Mutations in an antibody Fv directed at FK506-binding protein 1B

The site on FK506-binding protein 1B from Eurotiomycetes posed a mixed chemical problem: its loops placed aromatic and aliphatic side chains beside lysine and arginine. A binder had to cover the nonpolar surface while accommodating the positive charges around it. All structures and outcomes described here were computed, and none was measured in the laboratory.

Target sequence: MNPPQGVTKTILRPGNGRDSPHTGDTVIIDYTGYLYDDTRGENEYFMGTQFDTSQGRGPLKTEIGVGKVILGWDKGVQQMTLGEKAILTISSDNGYGKRGFPGLIPPDSGLVLYVCSPAG

Starting Fv: VH: QVQLVQSGAEVKKPGASVKVSCKASGYSAILFEFHWVRQAPGQGLEWMGYISFHNGVAKYNEKFRGKATMTSDTSASTAYMELSSLRSDDTAVYYCARGRYTDWSFAYWGQGTTVTVSS VL: DIVMTQSPSTLSASVGDRVTITCKASQDLGDDVAWYQQKPGKAPKLLISDASTLQSGVPSRFSGSGSGTEFTLTISSLQPDDFATYFCQQTKTPLATFGQGTKLEIK

In silico complex, binder last:
């Protein structure tokens, strides 16, 4: 079973409900990324094998909405508000598509990102 | 947008080495790779290899194994390529490029670094 | 290695012409082909990915087609800005290989 097309956000902890990033804003985000695994089920948010995390490196700091990160990040993070924790479930074509990322992300993989926006 | 800025032109004698840099502005993600592509005068494009930022591991076109050494400095968002034992047929423009996230095409290119090897 | 054979090497045409550039692959690529435009002294610019997907900001007069082992780039009505060298690239593997290029010259 593949993830829904595009980016699906599941809120784990609500943010302030009003302060979302705009295209070109710099965001600072802690995250952990997993391969989408339909054998894990909805209760585990389909979180499969971990492929990346910001722990140990510090939060990701990037401009959002401008193609500096995968499309699923650009779309999903712009839907988050300040202080939010969320799961972003990302279809393959909003991630690394047919190419994947050698050694970490197989071709045609969906992704699941656990994302924390820092409290302001 | 993503911008790749390369070091300036170099003129070298045969037998010397040269190190070309490619800096990505505004990048903080590490799951991507930089590719190096050369173009000899009046010739086509030739892929040389790539370096993955997350682990600093390079993959080379076998033609350039031993000639080119690709490294990176993740904290500086910079990739490097060193060419050793230069010969006149190493005269070329050397481009860095970043692939698209969803396929192996190259959406972003540096401006190119001209390396001229002459006696 | 996947070999990309591009034709013609040089193409002379006038503004308003329809032009077609062909690229043949040594093995089945599905739709894993990209096309680039390069002007003298400049880096290549990606025009088309996945054989037919037009990149943002590229004029609609550019189109790509083909699958398997044969691919074409078409410019439906040539403009002065289109005189350049064009390259195809296989995008199936990270070990990129390019066609040798087609220089499109004003007639």

Heavy- and light-chain residues carry the prefixes H: and L:, and target residues have none. Numbering is sequential along each chain.

In the starting model, H:L31 and H:H54 lay against F101 and L104, while H:Y101 covered K68, V69, I70 and Y96. H:E33 formed a salt bridge with R99, and L:D31, L:D32 and L:D50 did so with K98. Each step mutated the best design so far, the incumbent, and mutations were carried forward only when they improved on it.

Step 1 combined H:S28L with H:W104E and gave a large predicted loss. The serine had hydrogen-bonded to the K61 backbone, and the tryptophan had rested against R99 and P102. Leucine lacks the hydroxyl and glutamate the broad ring, so either could have been responsible, but the variant could not be placed reliably on the target.

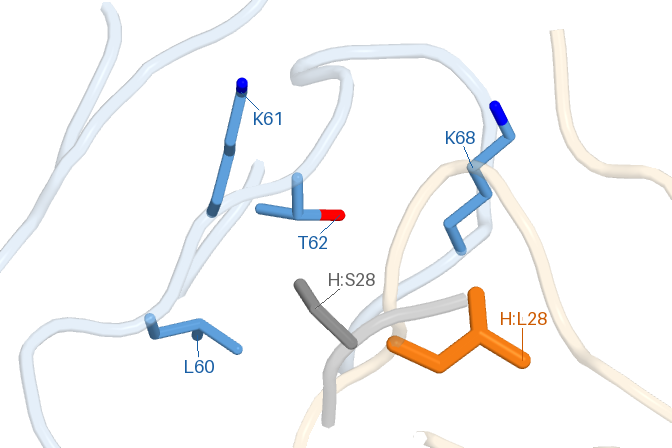
H:S28L near L60, K61, T62 and K68, with the old side chain gray, the new one orange and target residues blue. Throughout, dashed lines are the polar contacts of just the one model drawn; the text follows the consensus of the predictions, so the two can differ.

Step 2, H:S52L with H:G99A, outperformed the starting design in silico and became the incumbent. In CDR-H2, serine had only grazed F101, whereas leucine packed against F101 and P102, plausibly burying more nonpolar surface. The new alanine in CDR-H3 brushed R99, and H:T102 gained a backbone-to-backbone hydrogen bond with K98. The contributions of the two mutations were not separated.

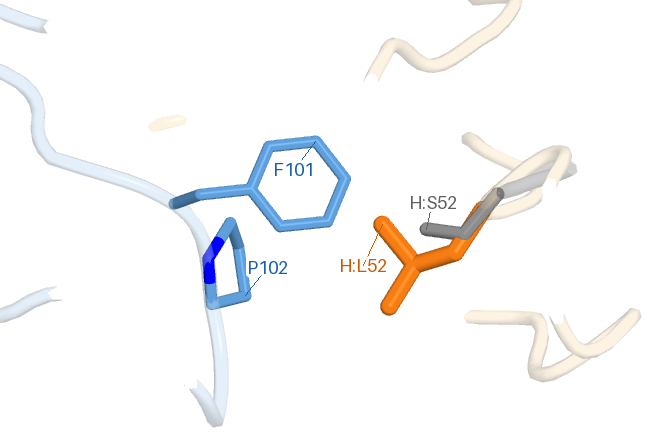
H:S52L beside F101 and P102.

Step 3 introduced H:A29G and H:Y101I, and the modelled interface improved, so both were kept. Isoleucine retained the contact with Y96 but gave up the tyrosine's packing on K68, V69 and I70 and its hydrogen bond to the K68 backbone. H:L31 also lost its backbone hydrogen bond to Y96. In exchange, H:S28 settled against K68 and bonded to it backbone to backbone. Glycine's flexibility or the space vacated by tyrosine may have let CDR-H1 move there.

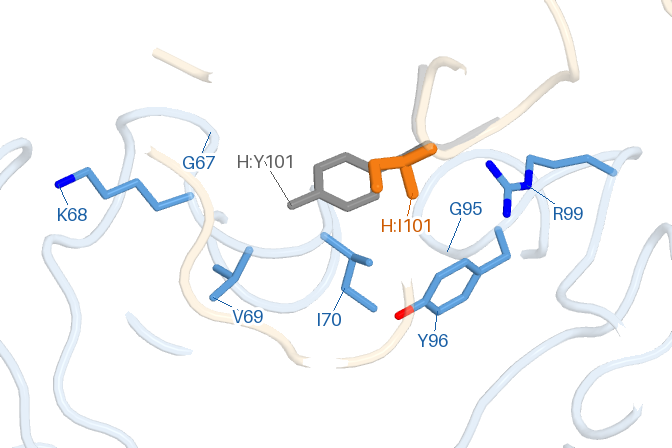
H:Y101I with K68, V69, I70 and Y96.

In step 4, H:S28F with H:H54T was strongly disfavored by the calculation. Phenylalanine still lay against K68 but lacked the serine's hydrogen bonds to T62 and the K68 backbone. Threonine no longer reached F101 and L104, and several contacts shifted elsewhere. Either the polar or the nonpolar losses could have accounted for the result.

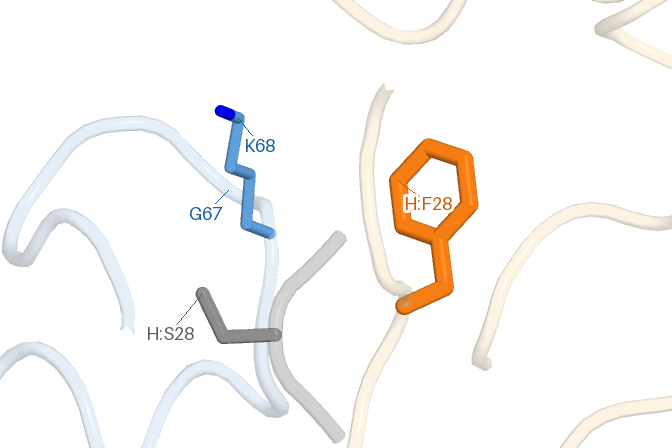
H:S28F near G67 and K68, with the old binder laid onto the new pose.

Step 5 made the single mutation H:F32Y, which underperformed badly in silico. Both rings only skimmed F101, so direct contacts did not explain the result. Although H:I101 gained a backbone hydrogen bond to R99, H:S28 lost its hold on K68, suggesting that the added hydroxyl disturbed the seating of CDR-H1.

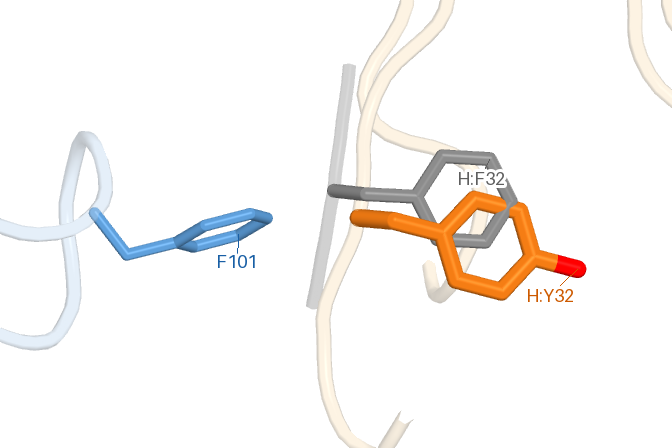
H:F32Y beside F101.

With H:Y50L in step 6, the modelled interface deteriorated sharply. Tyrosine had made only marginal contact with P102, and leucine made no lasting contact. Further away, H:S28 disengaged from K68 and H:L31 from Y96, while H:I101 picked up V69 and R99. The aromatic ring may therefore have served mainly to support the binding loops.

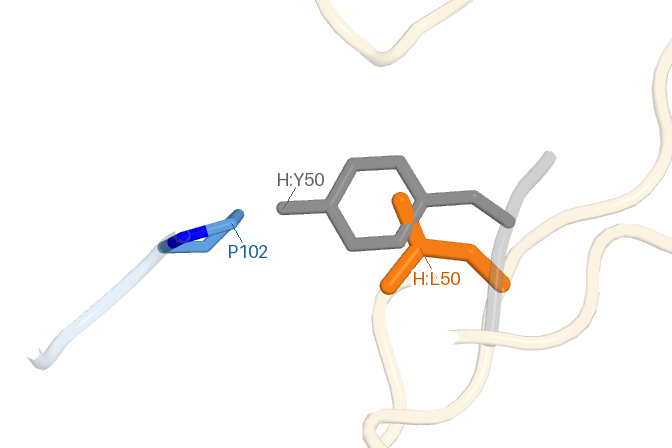
H:Y50L beside P102.

Step 7 paired H:Y50A with H:L52A, and the predicted loss was large. No dependable binding pose emerged. The alanines removed both the tyrosine ring and the side chain that had covered F101 and P102, probably leaving too little bulk in CDR-H2.

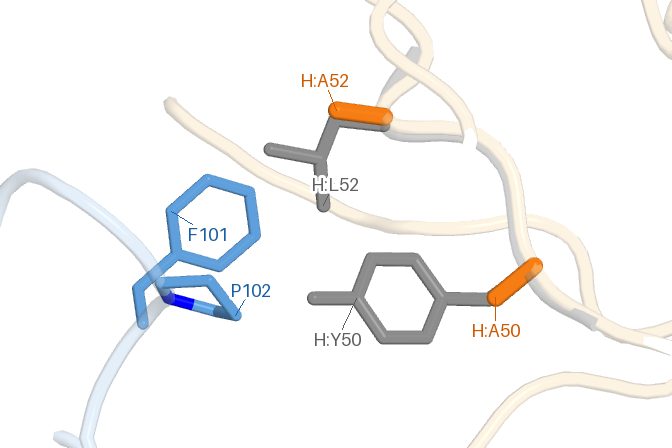
H:L52A and H:Y50A near F101 and P102, with the variant laid onto the earlier design's pose.

Step 8, H:Y27M with H:T102W, underperformed the incumbent in silico. Methionine did not reproduce the tyrosine's packing against K68 and V69. Threonine had fitted against Y96 and G97 with its backbone bonded to K98, whereas tryptophan touched the stretch from G95 to R99 only lightly. The indole may have been too bulky for that loop, although it was not tested alone.

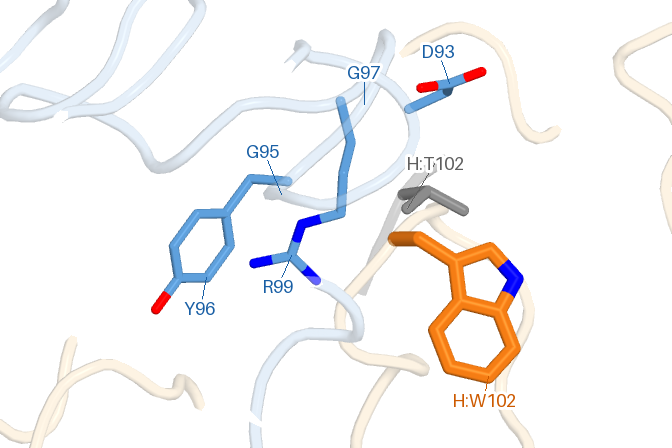
H:T102W with G95, Y96, G97 and R99.

In step 9, H:R100S produced a predicted gain and was carried forward. The hydrogen bond to R99 persisted, since it came from the binder's backbone, and H:D103 gained packing against K98. A likely explanation was that removing a positive charge eased repulsion from a site bearing K98 and R99.

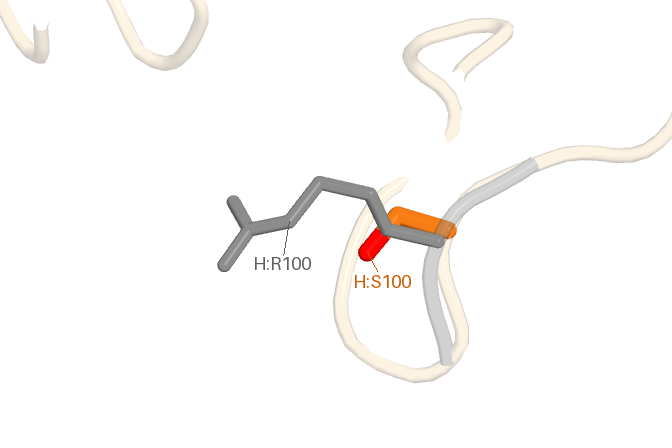
H:R100S, with no target residue close enough to be drawn.

Step 10 changed the same position again, as H:S100E, and left the prediction essentially unchanged, so serine stayed. The backbone bond to R99 survived, while the H:D103 contact with K98 disappeared. Across the three residues tried, being rid of arginine appeared to matter more than adding a negative charge.

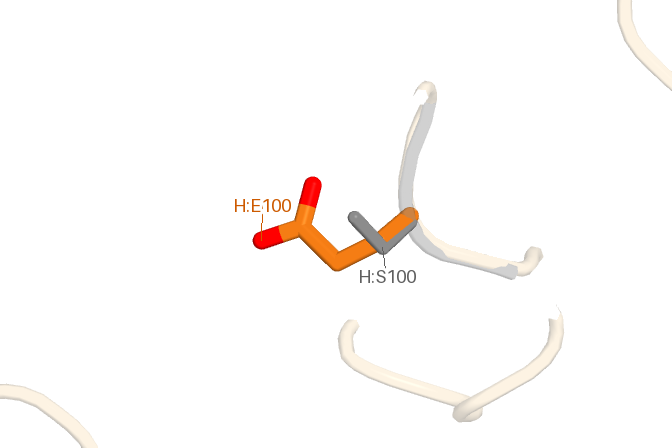
H:S100E, with no target residue within drawing range.

Step 11 combined H:I30T and H:F53L, which matched the incumbent in silico and were not retained. Threonine lost the isoleucine's contact with R57, and neither residue at H:53 steadily engaged the target. Elsewhere, H:Y50 packed more closely on P102, and H:R98 approached the like-charged R99. These changes were either minor or offset one another.

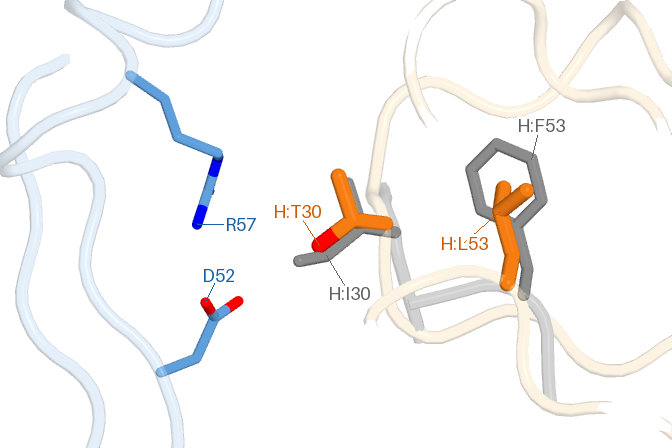
H:I30T and H:F53L with D52 and R57.

H:S28D, in step 12, was neither favored nor disfavored by the calculation, and the incumbent stood. Aspartate preserved the hydrogen bond to T62 and the backbone pairing with K68, adding some packing on T62. A short hydrogen-bonding side chain seemed sufficient here, whether neutral or acidic.

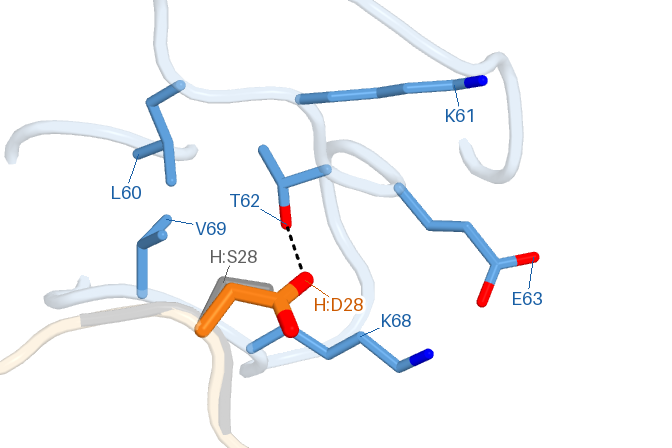
H:S28D among K61, T62, E63 and K68.

Step 13 joined H:L52K to L:D50E and brought a large predicted loss. Lysine still lay on F101 but exchanged packing on P102 for a hydrogen bond to its backbone. The light-chain glutamate kept the salt bridge with K98, while H:H54 parted from L104 and H:D103 from K98. Placing a charge on the nonpolar patch was a plausible cause, though the longer acid could also have contributed.

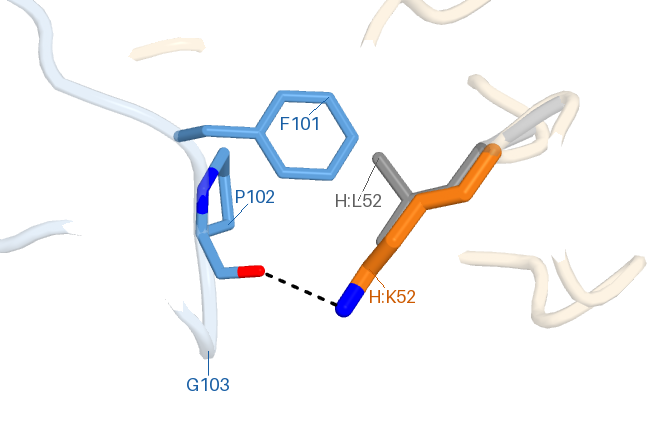
H:L52K beside F101, P102 and G103.

In step 14, H:S28K was disfavored by the calculation. Lysine packed against T62 and K68 and kept the backbone pairing, but it lacked the hydrogen bond to T62 that serine and aspartate had both made. That loss, perhaps with repulsion from K61 and K68, could explain the difference.

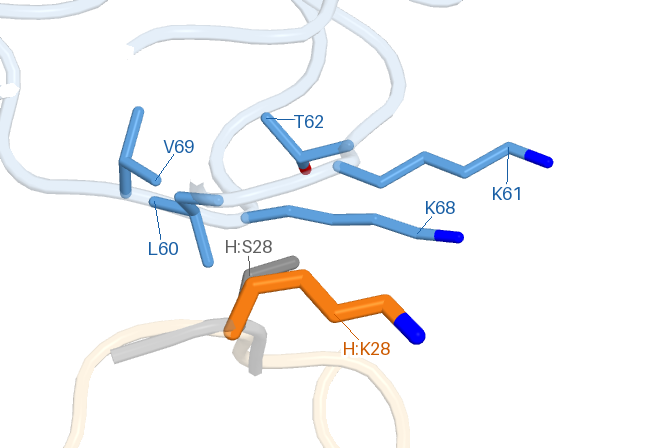
H:S28K among K61, T62, K68 and V69.

Step 15 introduced H:S28Q and H:I30E, and the modelled interface deteriorated severely. Glutamate kept the packing on R57 and added a salt bridge to it, but glutamine left T62 and K68 for glancing contact with L60 and K61. H:D103 also lost its contact with K98. The new ion pair apparently could not make up for these losses.

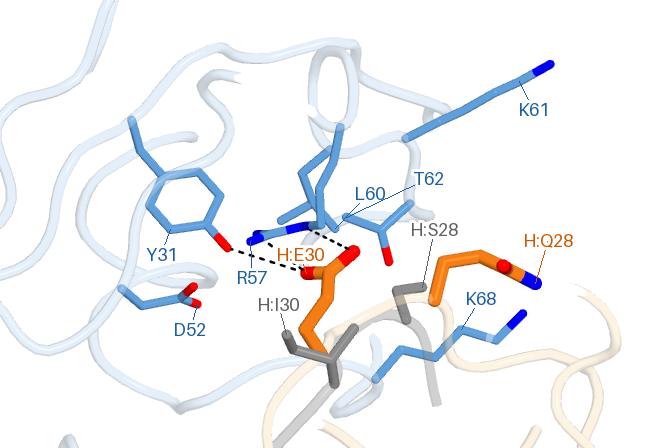
H:S28Q and H:I30E with R57, L60, K61, T62 and K68.

The best design overall was the incumbent from step 9, carrying H:A29G, H:S52L, H:G99A, H:R100S and H:Y101I. It far outperformed the starting Fv in silico, and its interface was predicted with confidence.

Final Fv: VH: QVQLVQSGAEVKKPGASVKVSCKASGYSGILFEFHWVRQAPGQGLEWMGYILFHNGVAKYNEKFRGKATMTSDTSASTAYMELSSLRSDDTAVYYCARASITDWSFAYWGQGTTVTVSS VL: DIVMTQSPSTLSASVGDRVTITCKASQDLGDDVAWYQQKPGKAPKLLISDASTLQSGVPSRFSGSGSGTEFTLTISSLQPDDFATYFCQQTKTPLATFGQGTKLEIK

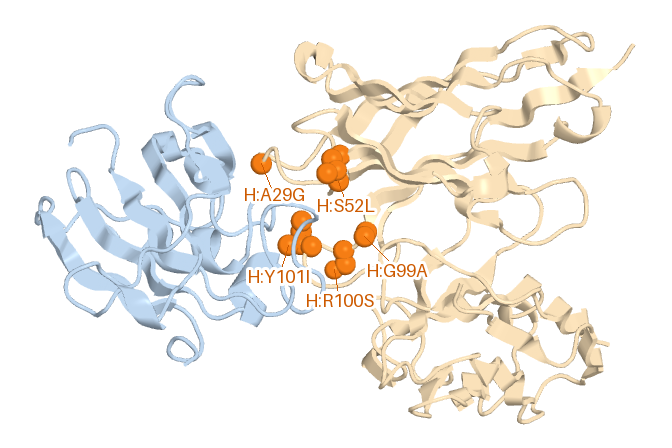
The final complex, with the target pale blue, the binder pale orange and side chains that differ from the start as orange spheres.

Taken together, the predictions favored nonpolar cover for the patch formed by F101, P102 and L104, supplied by leucines at H:31 and H:52 and the rings of H:H54 and H:W104. Acidic side chains met the neighboring charges, with H:E33 at R99 and L:D31, L:D32 and L:D50 at K98, although none was varied alone. Along Y96 to R99, the preferred CDR-H3 used backbone hydrogen bonds and modestly sized side chains: serine at H:100, where glutamate did about as well, isoleucine at H:101 and threonine at H:102. In CDR-H1, the favored arrangement had H:Y27 against K68 and V69, glycine at H:29, and serine or aspartate at H:28 to bond with T62.

The calculations disfavored positive side chains at H:28 and H:100, as well as the replacements tried for H:F32 and H:Y50, aromatic residues that mattered despite little direct contact. On the weaker evidence of paired mutations, they also argued against larger residues at H:28 and H:102, lysine or alanine at H:52, and removal of the rings at H:54 and H:104.